# A minibinder for a Bacillaceae thioesterase domain, mutant by mutant

The starting design was a 66-residue minibinder set against a thioesterase domain-containing protein from Bacillaceae.

Target sequence: MEHNNRMNPFRRYLGLKDFKSRDGFFEVRIDIFPDLLNFSGNVHGGVIASLVDMSIGNAVHPVLNENQYSTTVELKINYLKPLNGKTFTARSCLLHKGKTLLVGKADIFNEHDQLVATGTATFMILNKYNKKL

Starting binder sequence: MIITFTDYGDGYMQITITEDGYEVSTDITWDPKKDPPDARRKAMRAALPEAKEMLVEFKARAEARQ

Predicted structure:
Amino acid sequence: MEHNNRMNPFRRYLGLKDFKSRDGFFEVRIDIFPDLLNFSGNVHGGVIASLVDMSIGNAVHPVLNENQYSTTVELKINYLKPLNGKTFTARSCLLHKGKTLLVGKADIFNEHDQLVATGTATFMILNKYNKKL
Amino acid sequence: MIITFTDYGDGYMQITITEDGYEVSTDITWDPKKDPPDARRKAMRAALPEAKEMLVEFKARAEARQ
Repeated sequence: MEHNNRMNPFRRYLGLKDFKSRDGFFEVRIDIFPDLLNFSGNVHGGVIASLVDMSIGNAVHPVLNENQYSTTVELKINYLKPLNGKTFTARSCLLHKGKTLLVGKADIFNEHDQLVATGTATFMILNKYNKKL
Repeated sequence: MIITFTDYGDGYMQITITEDGYEVSTDITWDPKKDPPDARRKAMRAALPEAKEMLVEFKARAEARQ
């Protein structure tokens, strides 16, 4: 019962803007602020990885029925270029819809539409009431 | 155009706008302990035109790629 509808504090802290196209593609945009930067002035790799995970999660959510939730079981990221500037965007979609596993991809673009990172993630579908008592 | 506000409590809300199969969601925040009693209403009113602009811009970009 406590699962549903609590806003993830990390999503709230990041101030994510969500976009969904009718073609099943998802975008998440974030305004870069000082807390996201390493000492070199670039966005931390862990923040980028978090956006890949959450962006693919947006594509996973519509697949789930009301008795299901999901969790990330694998996340792989290739960091291609430093990320800085004012905003960045994650674009995601699902690659595979299985009975138990969902696989998705997300690409990270800087404000100039240049690819700076790419990743994949595997999510496992779980039942909300399949808990040990 | 469908406009939905989802109130999560504690000065935190989302606005979602859907049109023609395109959807945008963004956060609305205020401080319920420090802000005046009408802060929620004012924050909602300010967020609506911003969210509409986000949807228009996103739809235009998506259609230009087609």

The binder's third strand paired with a target strand, with binder G21, E23 and S25 making backbone hydrogen bonds to target R22, K20 and D18. Binder V24, M54 and F58 gathered around target F19, while R61 and R65 on the binder's helix formed salt bridges with target E27. Binder Y8 and Y12 rested against target M7.

All structures and binding changes described here were computed, not measured in the lab.

## 1. Y12T and E23Q

This mutant's predicted grip on the target was no tighter or looser than the starting design's. On the second strand, threonine gave up the tyrosine's packing against target M7 and R12, while binder D10 gained a salt bridge to R12. Binder Q23 kept the bond to target K20, which ran through the backbone. The starting design remained the running best.

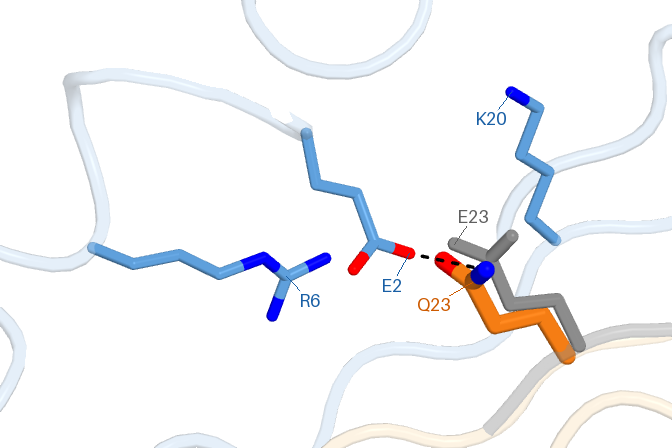
E23Q is shown with the old side chain in gray, the new one in orange, and target E2, R6 and K20 in blue. Dashes in these pictures mark polar contacts in a single prediction; the text goes by what most predictions agree on, which may be fewer bonds.

## 2. D27F

With D27F, binding was predicted to be essentially untouched. The aspartate on the third strand had only grazed target R12, G15 and L16, whereas phenylalanine lay against M7, R11, G15 and L16. The added contact brought no evident benefit, and the mutation was dropped.

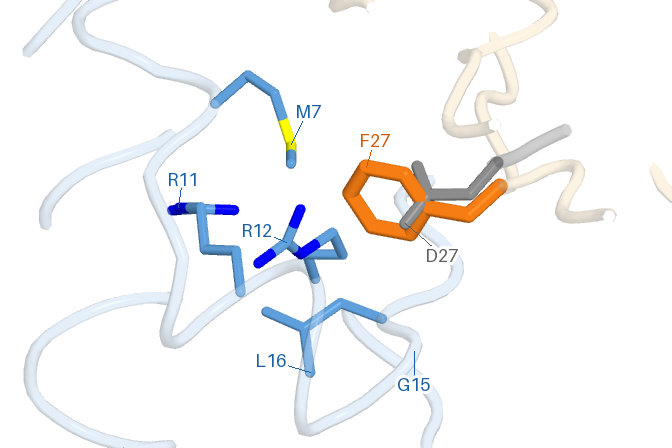
D27F is shown with target M7, R11, R12, G15 and L16.

## 3. D27R

Relative to the running best, D27R seemed to leave modelled complex formation unaffected. In place of the aspartate's slight contacts, arginine hydrogen-bonded to the backbone of target R12 and leaned on G15. The position tolerated even a charge reversal, but the mutation was not kept.

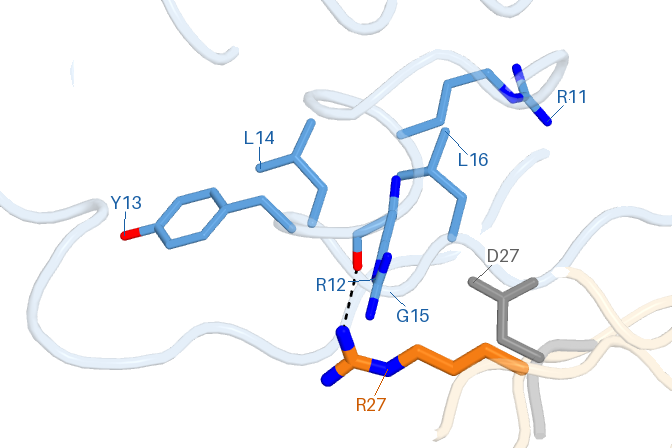
D27R is shown with target R11, R12, Y13, L14, G15 and L16.

## 4. Y8A

The binder bearing Y8A was predicted to perform like the running best, which stayed unchanged. The first-strand tyrosine had covered target N5 and M7, and alanine scarcely reached M7. The ring's packing therefore appeared dispensable.

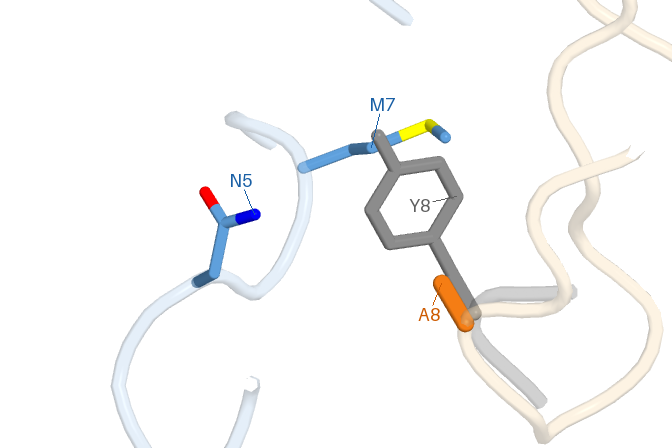
Y8A is shown with target N5 and M7.

## 5. G11F

G11F gave no predicted change in binding and was set aside. Like the loop glycine it replaced, phenylalanine only brushed target R12, so its ring found little to bury itself against. Elsewhere, binder Y22 lost its hydrogen bond to target R22 without apparent cost.

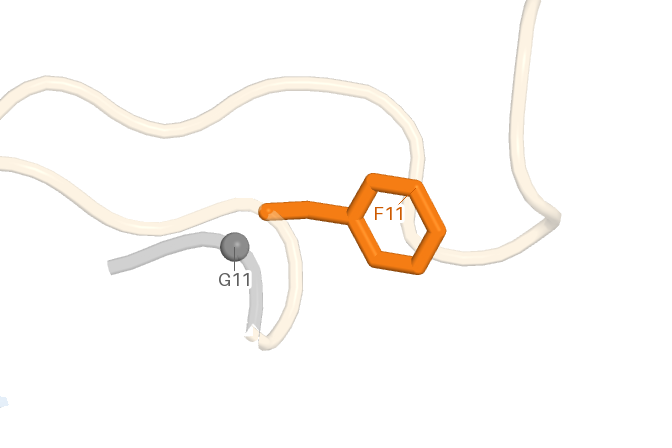
G11F is shown with no target residue near enough to draw.

## 6. G11E

The G11E substitution was neutral for predicted affinity and was also set aside. Glutamate can pair with arginine, but here it remained as marginal to target R12 as glycine had been. Binder T26 picked up packing against target K17, to no clear advantage.

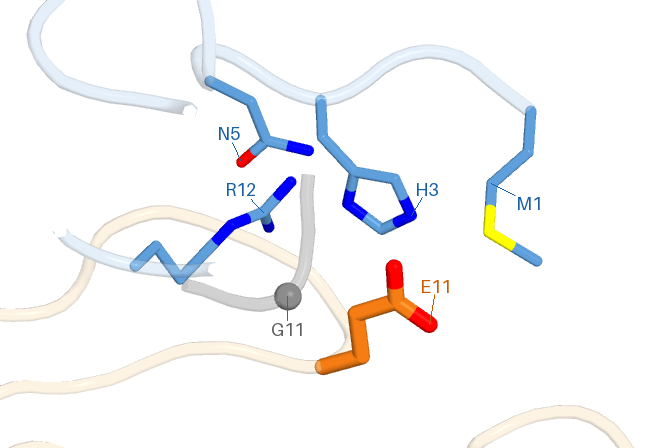
G11E is shown with target M1, H3, N5 and R12.

## 7. F58T

The F58T mutant's predicted grip was far looser than before. From the helix, the phenylalanine had nestled against target F19, K20, S21 and E27. With threonine, the binder could not be placed reliably, so no new contacts could be read. A small, polar, branched side chain probably could not fill the ring's space, and may also have suited the helix less well. Binder F58 stayed.

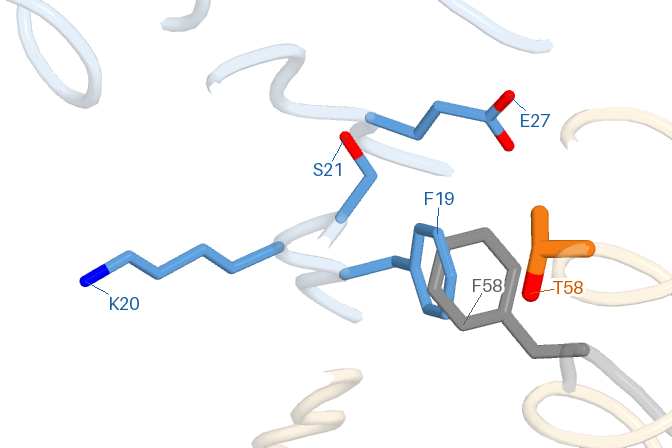
F58T is shown with target F19, K20, S21 and E27.

## 8. D10G

Binding was expected to be much the same with D10G, which was not kept. The loop residue lost its backbone hydrogen bond to target R12, and glycine made no lasting contact. Binder Y12 left target M7 and bonded to the backbone of target R6, which binder Q14 and S25 also engaged. These shifts may have offset the loss.

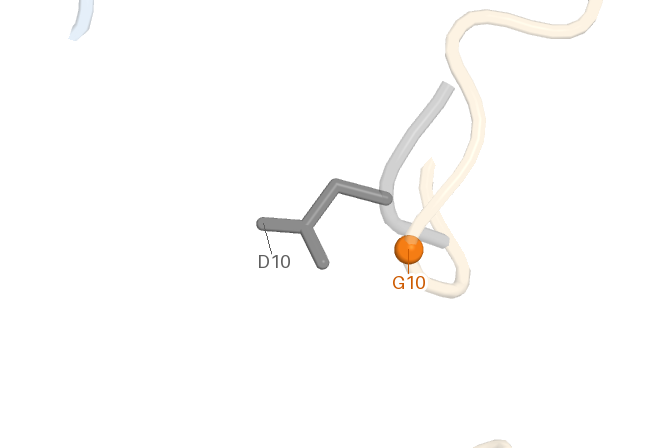
D10G is shown with no target residue near enough to draw.

## 9. Y8R and R65K

Together, Y8R and R65K seemed neither to favor nor to disfavor the modelled complex, and the running best stood. Position 8 traded target N5 and M7 for contact with the similarly charged R6. On the helix, lysine lost the arginine's salt bridge to target E27 and stayed near the positive R91. That bridge appeared nonessential, though the mutations were not separated here.

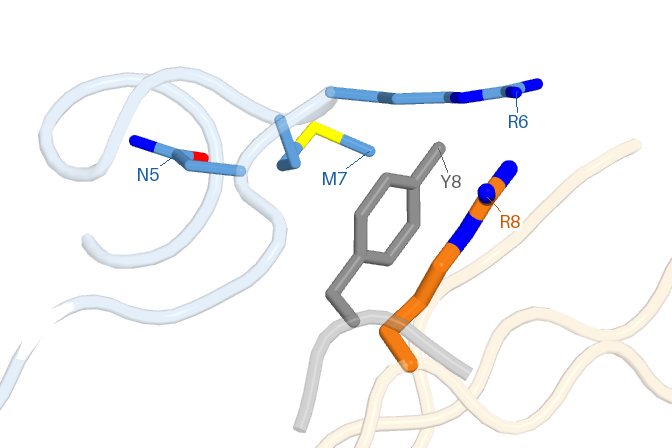
Y8R is shown with target N5, R6 and M7.

## 10. R61H

In the predictions, the binder bearing R61H matched the running best without replacing it. Arginine had paired with target E27 while sitting near the positive R29; the shorter histidine only skimmed E27, R29 and R91. Losing attraction and repulsion together may have evened out. Binder Y12 also gained a hydrogen bond to the backbone of target R6.

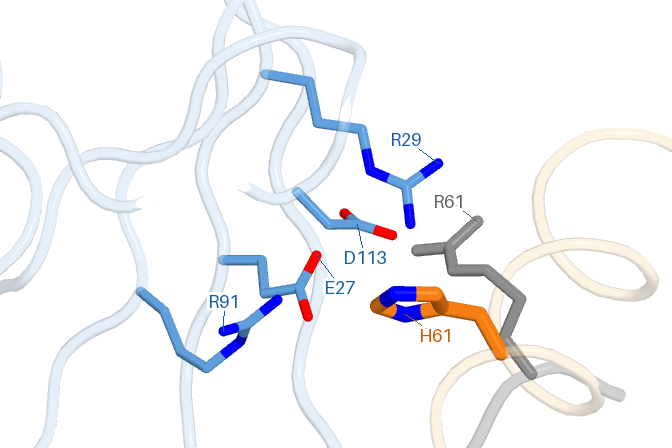
R61H is shown with target E27, R29, R91 and D113.

## 11. Q14R

Q14R made a better predicted binder. The second-strand glutamine had hardly reached target M7, R11 and D18. Arginine lay along M7, hydrogen-bonded to the backbone of L16 and formed a salt bridge with D18. Its length and charged tip plausibly gained more than was lost by approaching the positive target R11. This mutant became the running best.

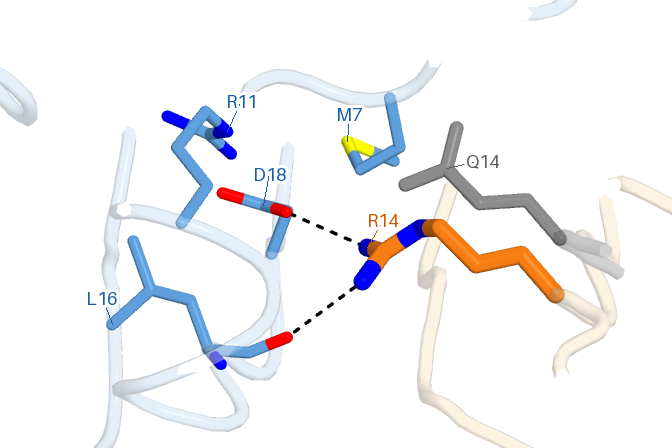
Q14R is shown with target M7, R11, L16 and D18.

## 12. D27T

The D27T substitution, made on the Q14R design, reduced predicted affinity and was dropped. Threonine kept the aspartate's faint contact with target G15 and L16, but not with R12. Farther away, binder E57 lost a salt bridge to target R29. The small local changes did not readily explain the decline.

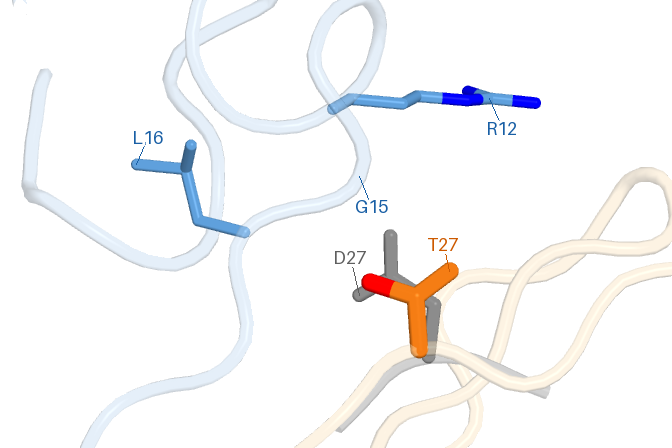
D27T is shown with target R12, G15 and L16.

## 13. Q66N

The Q66N mutant's computed grip was neither tighter nor looser than before. The binder's terminal glutamine had lightly touched target D23, and the shorter asparagine held no steady contact. There was apparently little to lose, and glutamine stayed.

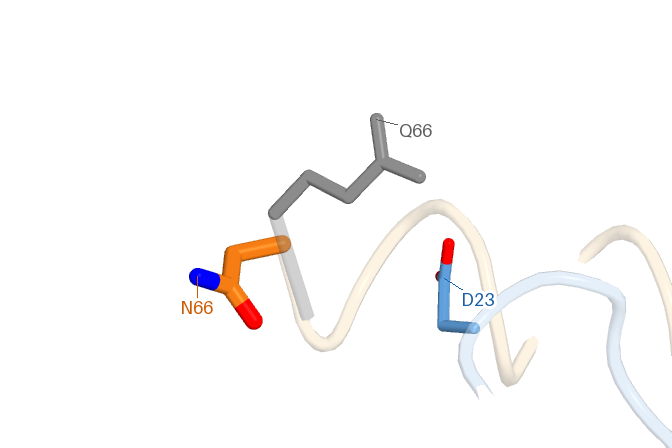
Q66N is shown with target D23.

## 14. A62E

With A62E, binding was predicted to improve. The helix alanine had made no persistent contact, whereas glutamate reached target S21 and formed a salt bridge with R91. Binder R61 also no longer sat close to that arginine. Offering target R91 an opposite charge probably outweighed the glutamate's nearness to the acidic target E27. A62E joined Q14R in the running best.

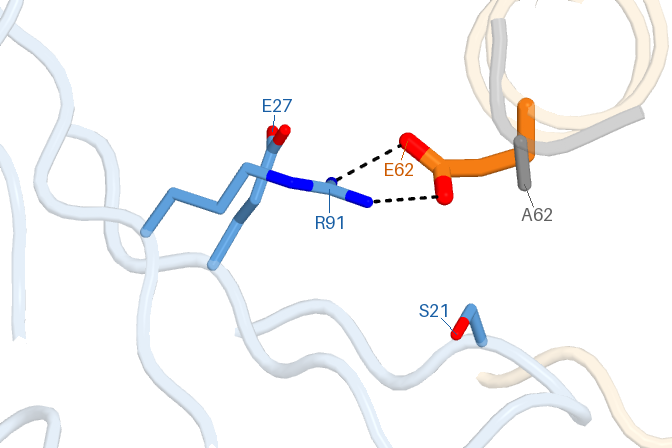
A62E is shown with target S21, E27 and R91.

## 15. R14M

Relative to the running best, R14M seemed to disfavor modelled complex formation. Methionine kept contact with target M7 and added F19, but lost the salt bridge to D18 and the hydrogen bond to L16. Binder R61 also came near target R91 again. The result suggested that hydrophobic packing could not replace the polar tip at position 14, and arginine stayed.

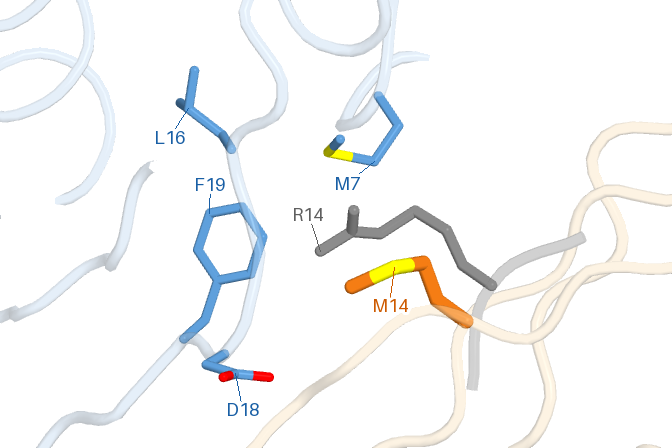
R14M is shown with target M7, L16, D18 and F19.

## 16. D27P and R65K

The binder bearing D27P and R65K was predicted to outperform the running best, and both were kept. Proline settled against target G15, which aspartate had only grazed. Lysine gave up the arginine's packing against target R91 but remained near its charge. Binder R14 and M54 lost their packing against target M7 and K17, respectively. Proline may have stiffened the backbone, or lysine may have eased crowding, but neither mutation could be credited alone.

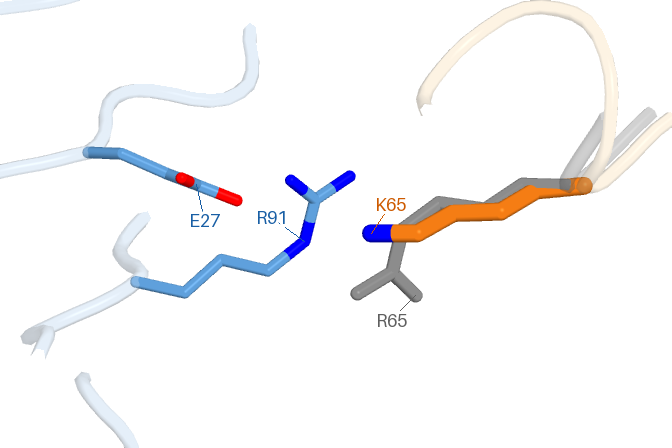
R65K is shown with target E27 and R91.

## The resulting design

The best design overall carried Q14R, D27P, A62E and R65K. It was predicted to bind far better than the start, with a confidently modelled interface.

Final binder sequence: MIITFTDYGDGYMRITITEDGYEVSTPITWDPKKDPPDARRKAMRAALPEAKEMLVEFKAREEAKQ

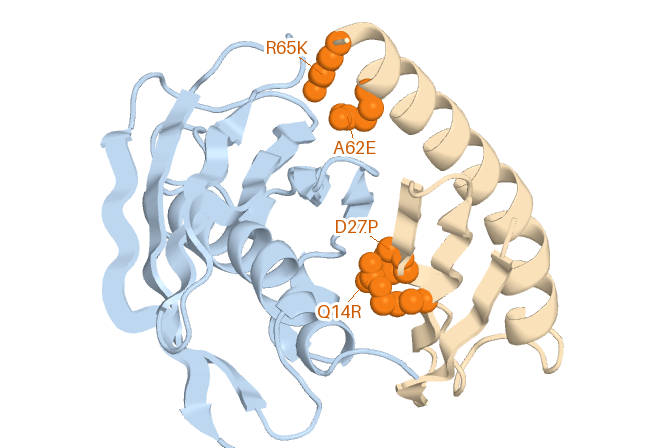
The whole final complex is shown with the target in pale blue, the binder in pale orange, and side chains that differ from the start as orange spheres.

## What this target wants from a binder

The predictions favored a binder that paired its backbone with the target through positions 21, 23 and 25, and surrounded target F19 with hydrophobic side chains at 24, 54 and 58. Of that cluster only F58 was varied, and its large aromatic ring appeared critical.

Around this core, they favored charges that reached a partner: arginine at binder position 14 for target D18 and the L16 backbone, and glutamate at 62 for target R91. Proline at 27 and lysine at 65 were favored as a pair. Binder positions 8, 10, 11, 12, 61 and 66, and the side chain at 23, tolerated the mutations tried.

The predictions argued against threonine at binder position 58 or 27, and against methionine in place of R14. Extra hydrophobic contact alone, as with phenylalanine at 27, was not enough to improve predicted binding.